A phenylalanine sits on a beta strand of this chemotaxis protein from Vibrionaceae, offering a broad aromatic ring in a site otherwise rich in polar and charged side chains. The protein is our target, and the binder is a 124-residue nanobody. Every structure and binding outcome here is computed rather than measured.

The target sequence: MIISGQILSETDLQIKTRTNPNTGEVTKTGSMRLLTLDPTDIIDVRISTEQMNAGAIDALKKFIGKQTDFKIAYRNFSFADDNGKHIAMSGFNLVELPKQA

The starting nanobody: EVQLLESGGGEVQPGGSLRLSCAASGFTFSDSPMSWYRQAPGKQREWVSYISKGGTRYYAESVKGRFTISRDNAKNTLYLQMSSLRAEDTAVYYCAKLSGNGPWAMELGEADVWGQGTLVTVKP

Computed backbone of the complex, before any changes:
């Protein structure tokens, strides 16, 4: 879906880093907090590892303070880990970077 | 050129076991997360299992406890050990190289490269 909103500041773009304590593996993702209009709301949008590796944070900084159309998708995903534990994840995900402002 | 070649498919009785292999070349295998997917006739391709570069493993609910993904970075080879096979496991199984880490990369179903696939048939 397309939602109109704006990134208010650099602090609304966050880098999330996880390290697997057993393997030392590091995973990097991002999040973007948007102020939406109609209705007015604050939503968190996930930025994938692939998008982070392609420089998404620097690209999104160019849109700070600008009312922008963002293409996002709500995703639900569940799976099992090595121990059979059920893991469920849901949330908004950035589908693509917005067009040049 | 990145290449993935699956092998080890075949016909098996219900309850049987198979081990699939995927030989990888043309990239740094140890730096890439990998997945297995499968596609039954007339159905969409579905995710089966994921292994990160660091060895973290995830499984679709339909295969948990029956399938085990593993990798041998020294041999550039990905494996899927399948046991307690059922008729619904009949499919072409594909090896896939992913560009991103973590569970969301596997949910999107977008891989950099796919193998040609190996057919697994579970006889009634």
């Amino acid at each position: 879906m397309i939602i109109s909103g704006q990134i208010l500041s650099e602090t609304d773009l966050q880098i999330k880093t996880r390290t697997n304590p057993n393997t030392g593996e590091v995973t990097k993702t991002g999040s973007m907090r948007l102020l939406t209009l109609d209705p007015t709301d604050i939503i968190d949008v996930r930025i994938s590892t692939e998008q982070m590796n392609a420089g998404a944070i620097d690209a999104l900084k160019k849109f700070i303070g600008k009312q922008t159309d963002f293409k996002i998708a709500y995703r639900n995903f569940s799976f099992a880990d090595d121990n059979g534990k059920h893991i469920a994840m849901s949330g908004f995900n950035l589908v693509e970077l917005p067009k040049q402002a | 050129e990145v290449q993935l070649l699956e092998s080890g498919g075949g016909e098996v009785q219900p309850g049987g076991s198979l081990r699939l292999s995927c030989a990888a070349s043309g990239f740094t295998f140890s730096d890439s997360p990998m997945s297995w997917y499968r596609q039954a006739p007339g159905k969409q391709r579905e995710w089966v299992s994921y292994i990160s570069k660091g060895g973290t493993r995830y499984y679709a609910e339909s295969v948990k406890g029956r399938f085990t993904i593993s990798r041998d970075n020294a041999k550039n080879t990905l494996y899927l050990q399948m046991s307690s096979l059922r008729a619904e496991d009949t499919a072409v199984y594909y090896c896939a190289k992913l560009s991103g880490n973590g569970p969301w990369a596997m949910e999107l179903g977008e891989a950099d490269v796919w193998g040609q696939g190996t057919l697994v048939t579970v006889k009634p």

Residues are numbered sequentially along each chain, with no antibody numbering scheme. Each trial makes its changes to the best nanobody so far, called the parent sequence.

## Trial 1: Pro33Asp and Arg57Lys

Pro33Asp falls in CDR1 and Arg57Lys in CDR2, two of the nanobody's three binding loops. The starting design has no reliable placement on the target, so the old contacts are unknown. Once the pair is introduced, the predicted interaction strengthens, and both changes carry forward.

Lys57 rests against target Asp82, their backbones joined by a hydrogen bond, while Asp33 has no consistent partner in this model. Either change could be responsible.

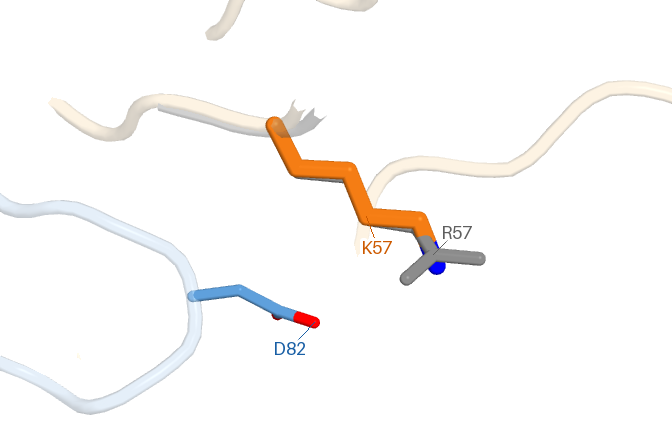
Arg57Lys beside target Asp82, with the two designs overlaid, the old side chain gray, the new one orange and the target blue. Here and below, any dashes link polar atoms that lie close in one sampled model; the text follows the consensus of the predictions, so the two can differ.

## Trial 2: Glu107Pro

In CDR3, Glu107 lies against target Phe77. Grafting Glu107Pro onto the parent sequence loosens its predicted grip.

The variant cannot be placed with confidence. Proline restricts the backbone and lacks an amide hydrogen, so it may distort the loop.

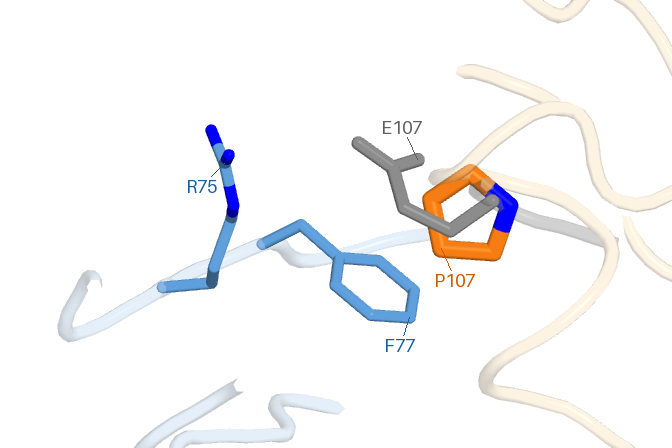
Glu107Pro with target Arg75 and Phe77.

## Trial 3: Glu107Trp

Glu107Trp puts a large aromatic group in place of the same glutamate beside target Phe77. Compared with the parent sequence, this binder shows a large loss of predicted affinity.

No dependable pose emerges. A neighboring phenylalanine might seem to invite another ring, but there may be too little room for tryptophan.

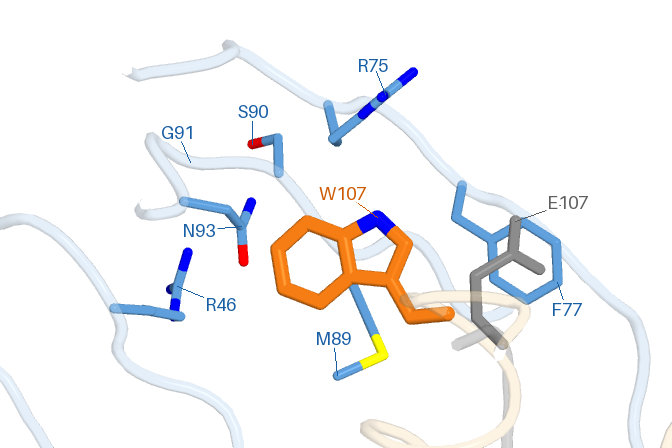
Glu107Trp among target residues including Arg75, Phe77 and Asn93.

## Trial 4: Lys57Val and Tyr58Gly

Lys57Val alters the CDR2 residue paired with target Asp82, and Tyr58Gly removes a ring lying against target Phe79 and Asp81. With both introduced, the modelled interaction weakens sharply.

The binder's position becomes uncertain. Losing the ring while making the backbone more flexible is a plausible cause, though valine may contribute.

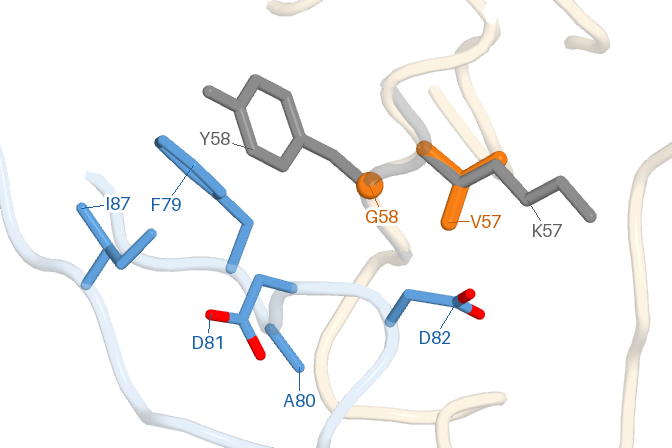
Lys57Val and Tyr58Gly overlaid on the parent's pose, near target Phe79, Asp81 and Asp82.

## Trial 5: Lys53Asn

Lys53, in CDR2, has no lasting contact with the target. Adding Lys53Asn greatly improves the predicted grip, and this variant becomes the parent sequence.

Asn53 only grazes target Arg18 and Asn20, but binder Asp31 gains hydrogen bonds to target Asn20 and Thr23 and settles against the latter. Removing a long, positive side chain near the target's arginine may let CDR1 move closer. A change can apparently matter through its effect on a neighboring loop.

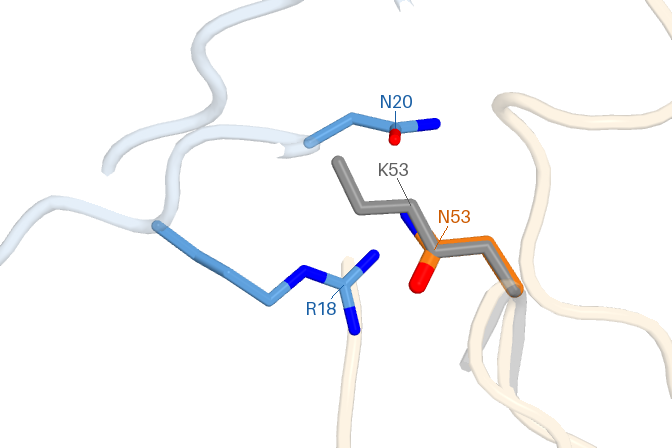
Lys53Asn near target Arg18 and Asn20, with the two designs overlaid.

## Trial 6: Tyr58Asn and Leu108Asn

Tyr58 leans on target Phe79 and Asp81, and Leu108 in CDR3 meets target Arg75 and Asn93. Relative to the parent sequence, the binder carrying Tyr58Asn and Leu108Asn shows a steep drop in computed affinity.

It has no convincing placement. Small polar amides probably cannot replace the packing surface of the larger residues, though the two effects cannot be separated.

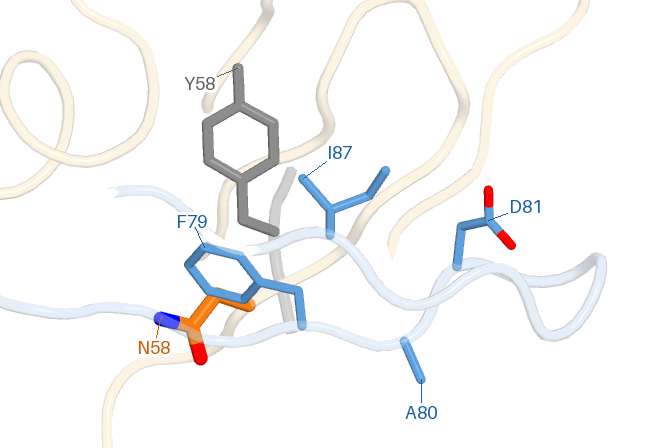
Tyr58Asn with target Phe79, Ala80, Asp81 and Ile87.

## Trial 7: Gly100Asp

Gly100, in CDR3, just brushes target Thr49. Once Gly100Asp is introduced, the predicted interaction weakens.

Asp100 forms a salt bridge with target Arg46. However, binder Asn101 leaves target Arg18, and binder Asp31 shifts its packing from target Thr23 to Asn20. The new charge pair seems not to repay the rearrangement around it.

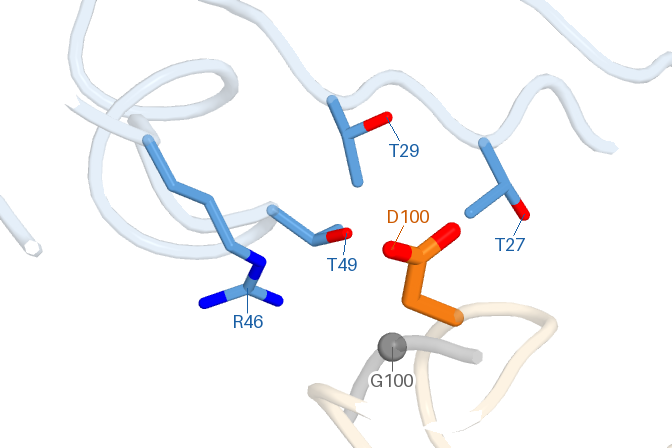
Gly100Asp with target Thr27, Thr29, Arg46 and Thr49.

## Trial 8: Gly100Tyr and Asn101Glu

Gly100Tyr enlarges the glycine near target Thr49, while Asn101Glu replaces a residue resting on target Arg18. Grafting both onto the parent sequence loosens its modelled grip considerably.

Tyr100 meets target Arg18 and Asn20 and makes a backbone hydrogen bond to target Thr27. Glu101 touches target Thr29 and hydrogen-bonds to target Thr49, and further packing appears at target Phe77 and Phe79. Yet binder Asp31 loses its hold on target Asn20 and Thr23, which may outweigh all these additions.

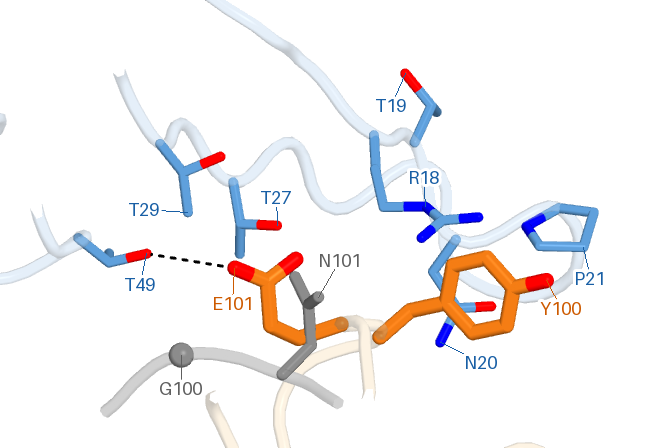
Gly100Tyr and Asn101Glu near target Arg18, Asn20, Thr27, Thr29 and Thr49.

## Trial 9: Asn101Pro and Glu107Gly

Asn101 rests on target Arg18. In the current parent sequence, Glu107 touches target Phe77 and Arg75, forming a salt bridge with the arginine. The binder carrying Asn101Pro and Glu107Gly shows a gain in predicted affinity, and both changes are kept.

Pro101 sits against target Thr27 and Thr29. Gly107 only skims target Phe77, the salt bridge is gone, and binder Trp104 loses contact with target Arg75. Proline's ring may suit the threonine methyl groups while glycine lets the loop relax, but neither change is tested alone.

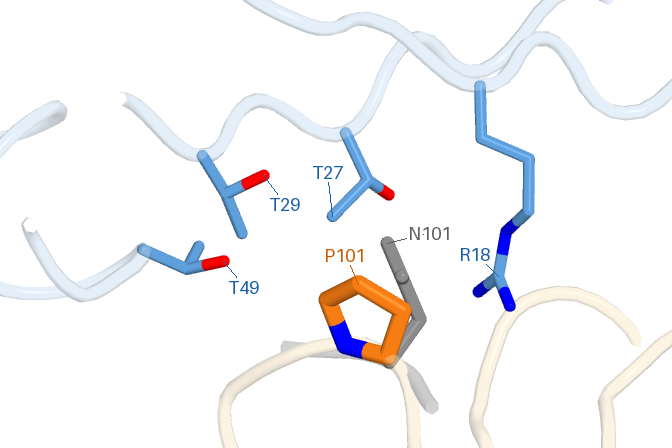
Asn101Pro with target Arg18, Thr27, Thr29 and Thr49.

## Trial 10: Lys57Tyr

Lys57 lies alongside target Asp82, bonded backbone to backbone. With Lys57Tyr in place, the computed interaction becomes much weaker.

The model settles on no trustworthy pose. Tyrosine could in principle make the same backbone bond, so the cost may come from its bulky ring or from losing a positive charge beside the target's aspartates.

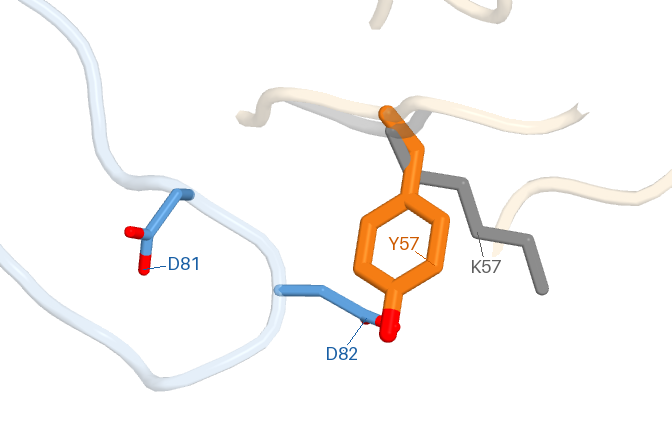
Lys57Tyr overlaid on the parent's pose, beside target Asp81 and Asp82.

## Trial 11: Pro101Glu and Glu110His

Within CDR3, Pro101 contacts target Thr27 and Thr29, and Glu110 forms a salt bridge with target Arg46. Adding Pro101Glu and Glu110His greatly loosens the predicted grip.

Glu101 takes over that salt bridge and reaches target Thr29 and Thr49, while His110 hardly meets target Ser48. Binder Tyr58 picks up target Ile87, but Trp104 loses target Gly91 and Asn93, and Lys64 loses its hydrogen bond to target Gly84. Moving the acid along the loop may pull the binder out of its seat.

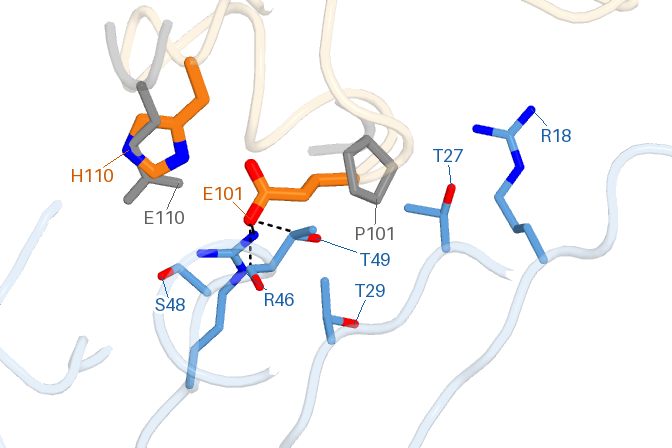
Pro101Glu and Glu110His near target Thr29, Arg46, Ser48 and Thr49.

## Trial 12: Pro103Trp

Pro103, in CDR3, nestles among target Phe77, Phe79 and Met89. Against the parent sequence, the binder carrying Pro103Trp shows a large loss of expected affinity.

Its placement is unresolved. Although the patch is hydrophobic, tryptophan is probably too big for it, and proline may also be holding the loop in shape.

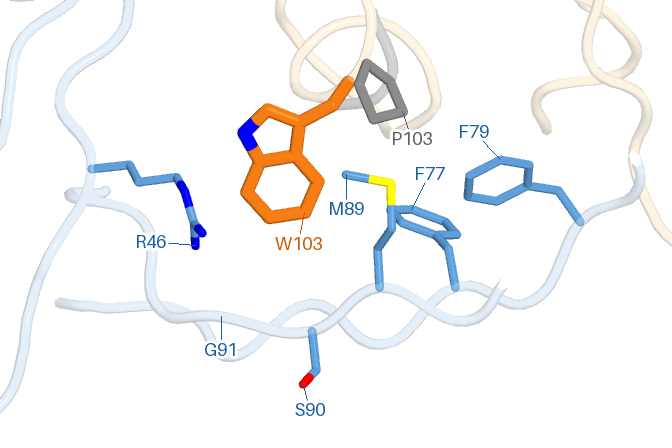
Pro103Trp among target residues including Phe77, Phe79 and Met89.

## Trial 13: Gly107Met and Leu108Glu

Gly107 makes only glancing contact with target Phe77, and Leu108 lies along target Arg75. Once Gly107Met and Leu108Glu are introduced, the modelled interaction weakens.

Met107 reaches target Phe77 and Phe79, Glu108 adds a salt bridge to target Arg75, and binder Trp104 regains contact with that arginine. These contacts look favorable and do not explain the result.

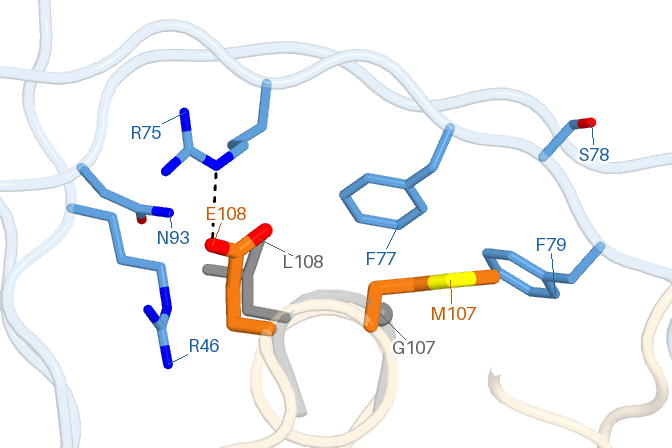
Gly107Met and Leu108Glu near target Arg75, Phe77 and Phe79.

## Trial 14: Asp31Tyr and Tyr58His

Asp31 hydrogen-bonds to target Asn20 and Thr23 but sits close to the like charge of target Glu25. Tyr58 covers target Phe79 and Asp81. Grafting Asp31Tyr and Tyr58His onto the parent sequence sharply loosens its predicted grip.

No reliable arrangement is found. Any relief from charge repulsion may be outweighed by losing the aspartate's hydrogen bonds, shrinking the ring at position 58, or both.

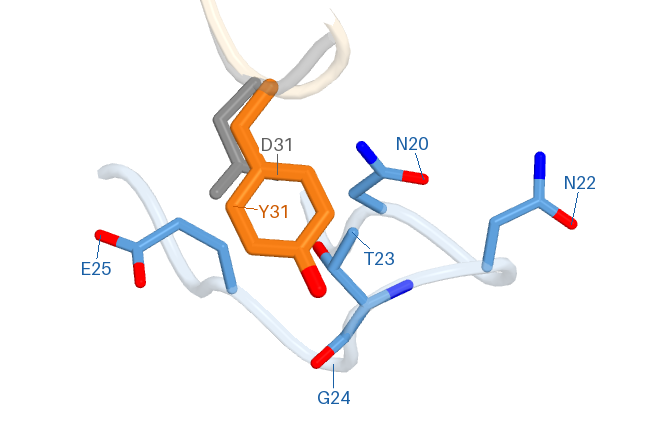
Asp31Tyr overlaid on the parent's pose, near target Asn20, Thr23 and Glu25.

## Trial 15: Asn53Asp and Met106Leu

Asn53 lightly touches target Arg18 and Asn20, while Met106 in CDR3 presses on target Phe79. The binder carrying Asn53Asp and Met106Leu shows far lower computed affinity than the parent sequence.

Both changes look modest, yet the pose becomes uncertain. Branched leucine may fit the ring less well than flexible methionine, or a new acid may sit poorly near the binder's own Asp31 and Asp33.

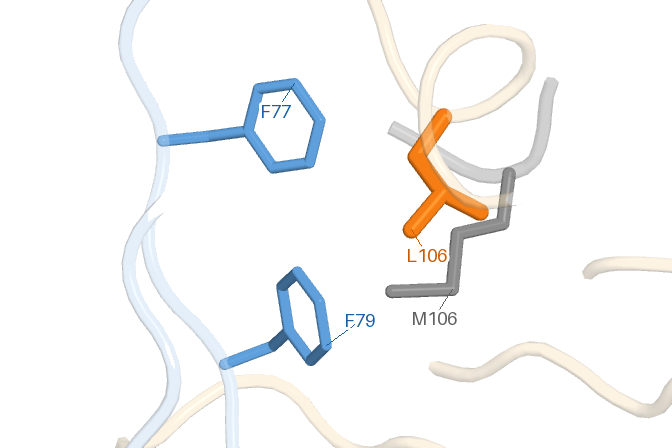
Met106Leu with target Phe77 and Phe79.

## Trial 16: Tyr58Leu

Tyr58Leu changes only the residue lying against target Phe79 and Asp81. Once it is introduced, the predicted interaction weakens greatly.

Leu58 keeps both partners, while binder Pro101 gains contact with target Arg18 and Met106 with target Phe77. The contacts alone do not account for the loss. Tyrosine's broad ring or its hydroxyl probably supplies something leucine cannot, which fits the losses when glycine, asparagine and histidine appear here alongside other changes.

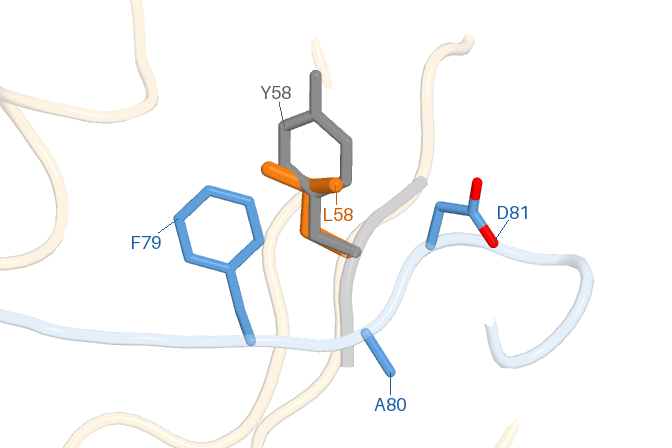
Tyr58Leu with target Phe79, Ala80 and Asp81.

## Trial 17: Tyr59Val and Pro101Ala

Tyr59, in CDR2, shares a backbone hydrogen bond with target Ala80, and Pro101 sits on target Thr27 and Thr29. Adding Tyr59Val and Pro101Ala leaves the modelled grip much looser.

Val59 keeps the backbone bond, Ala101 touches target Arg18 and Thr27, and binder Met106 gains target Phe77. With so little contact lost, the cost may lie in proline's rigidity or in the support tyrosine gives the nanobody's fold.

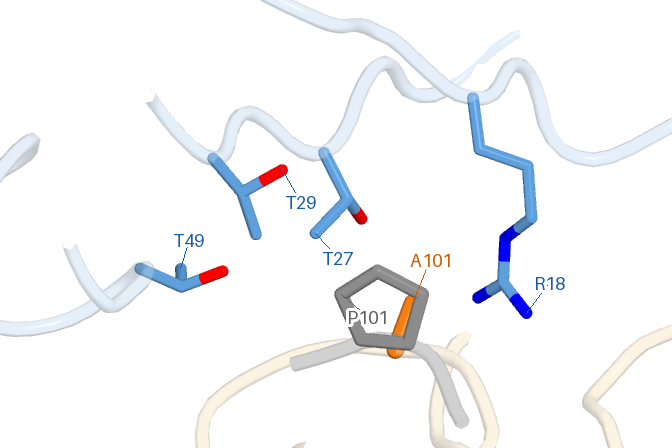
Pro101Ala with target Arg18, Thr27, Thr29 and Thr49.

## What this target wants

The best design overall comes from trial 9: EVQLLESGGGEVQPGGSLRLSCAASGFTFSDSDMSWYRQAPGKQREWVSYISNGGTKYYAESVKGRFTISRDNAKNTLYLQMSSLRAEDTAVYYCAKLSGPGPWAMGLGEADVWGQGTLVTVKP

It carries Pro33Asp, Lys53Asn, Arg57Lys, Asn101Pro and Glu107Gly. Its interface is confidently modelled, and it is predicted to bind far better than the start.

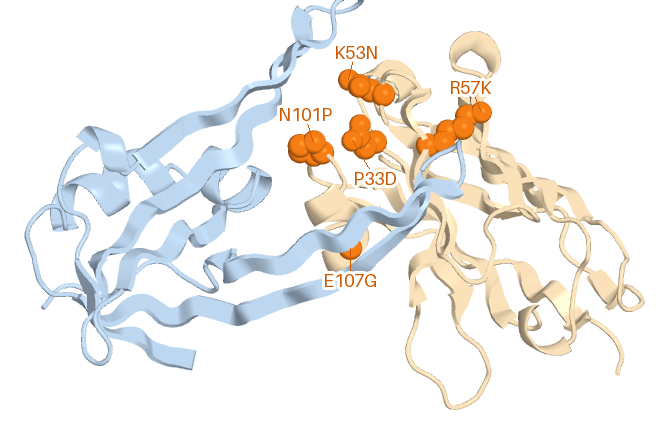
The whole final complex, with the target pale blue, the binder pale orange and side chains that differ from the start as orange spheres.

The predictions favor a close hydrophobic fit around target Phe77 and Phe79, supplied by binder Trp47, Tyr58, Pro103, Trp104 and Met106. Single changes support tyrosine at 58 and compact proline at 103, while the case for the tryptophans rests on modelled contacts alone. Nearby, binder Lys57 and Tyr59 pair their backbones with target Asp82 and Ala80, and framework residues Glu61 and Lys64 hydrogen-bond to target His86 and Gly84.

Around that core, the favored design uses short polar residues and well-placed acids. Binder Asp31 bonds to target Asn20 and Thr23, Asp33 pairs with target Arg18, Glu110 pairs with target Arg46, and neutral asparagine is preferred to lysine at 53. In CDR3, Pro101 and Gly107 are favored together, with Leu108 against target Arg75.

The predictions argue against large aromatics at binder positions 57, 103 and 107, proline at 107, and giving up Gly100 or Tyr58. They also discourage chasing salt bridges for their own sake, since the variants that create one at 100, 101 or 108 all fall behind their parent sequence.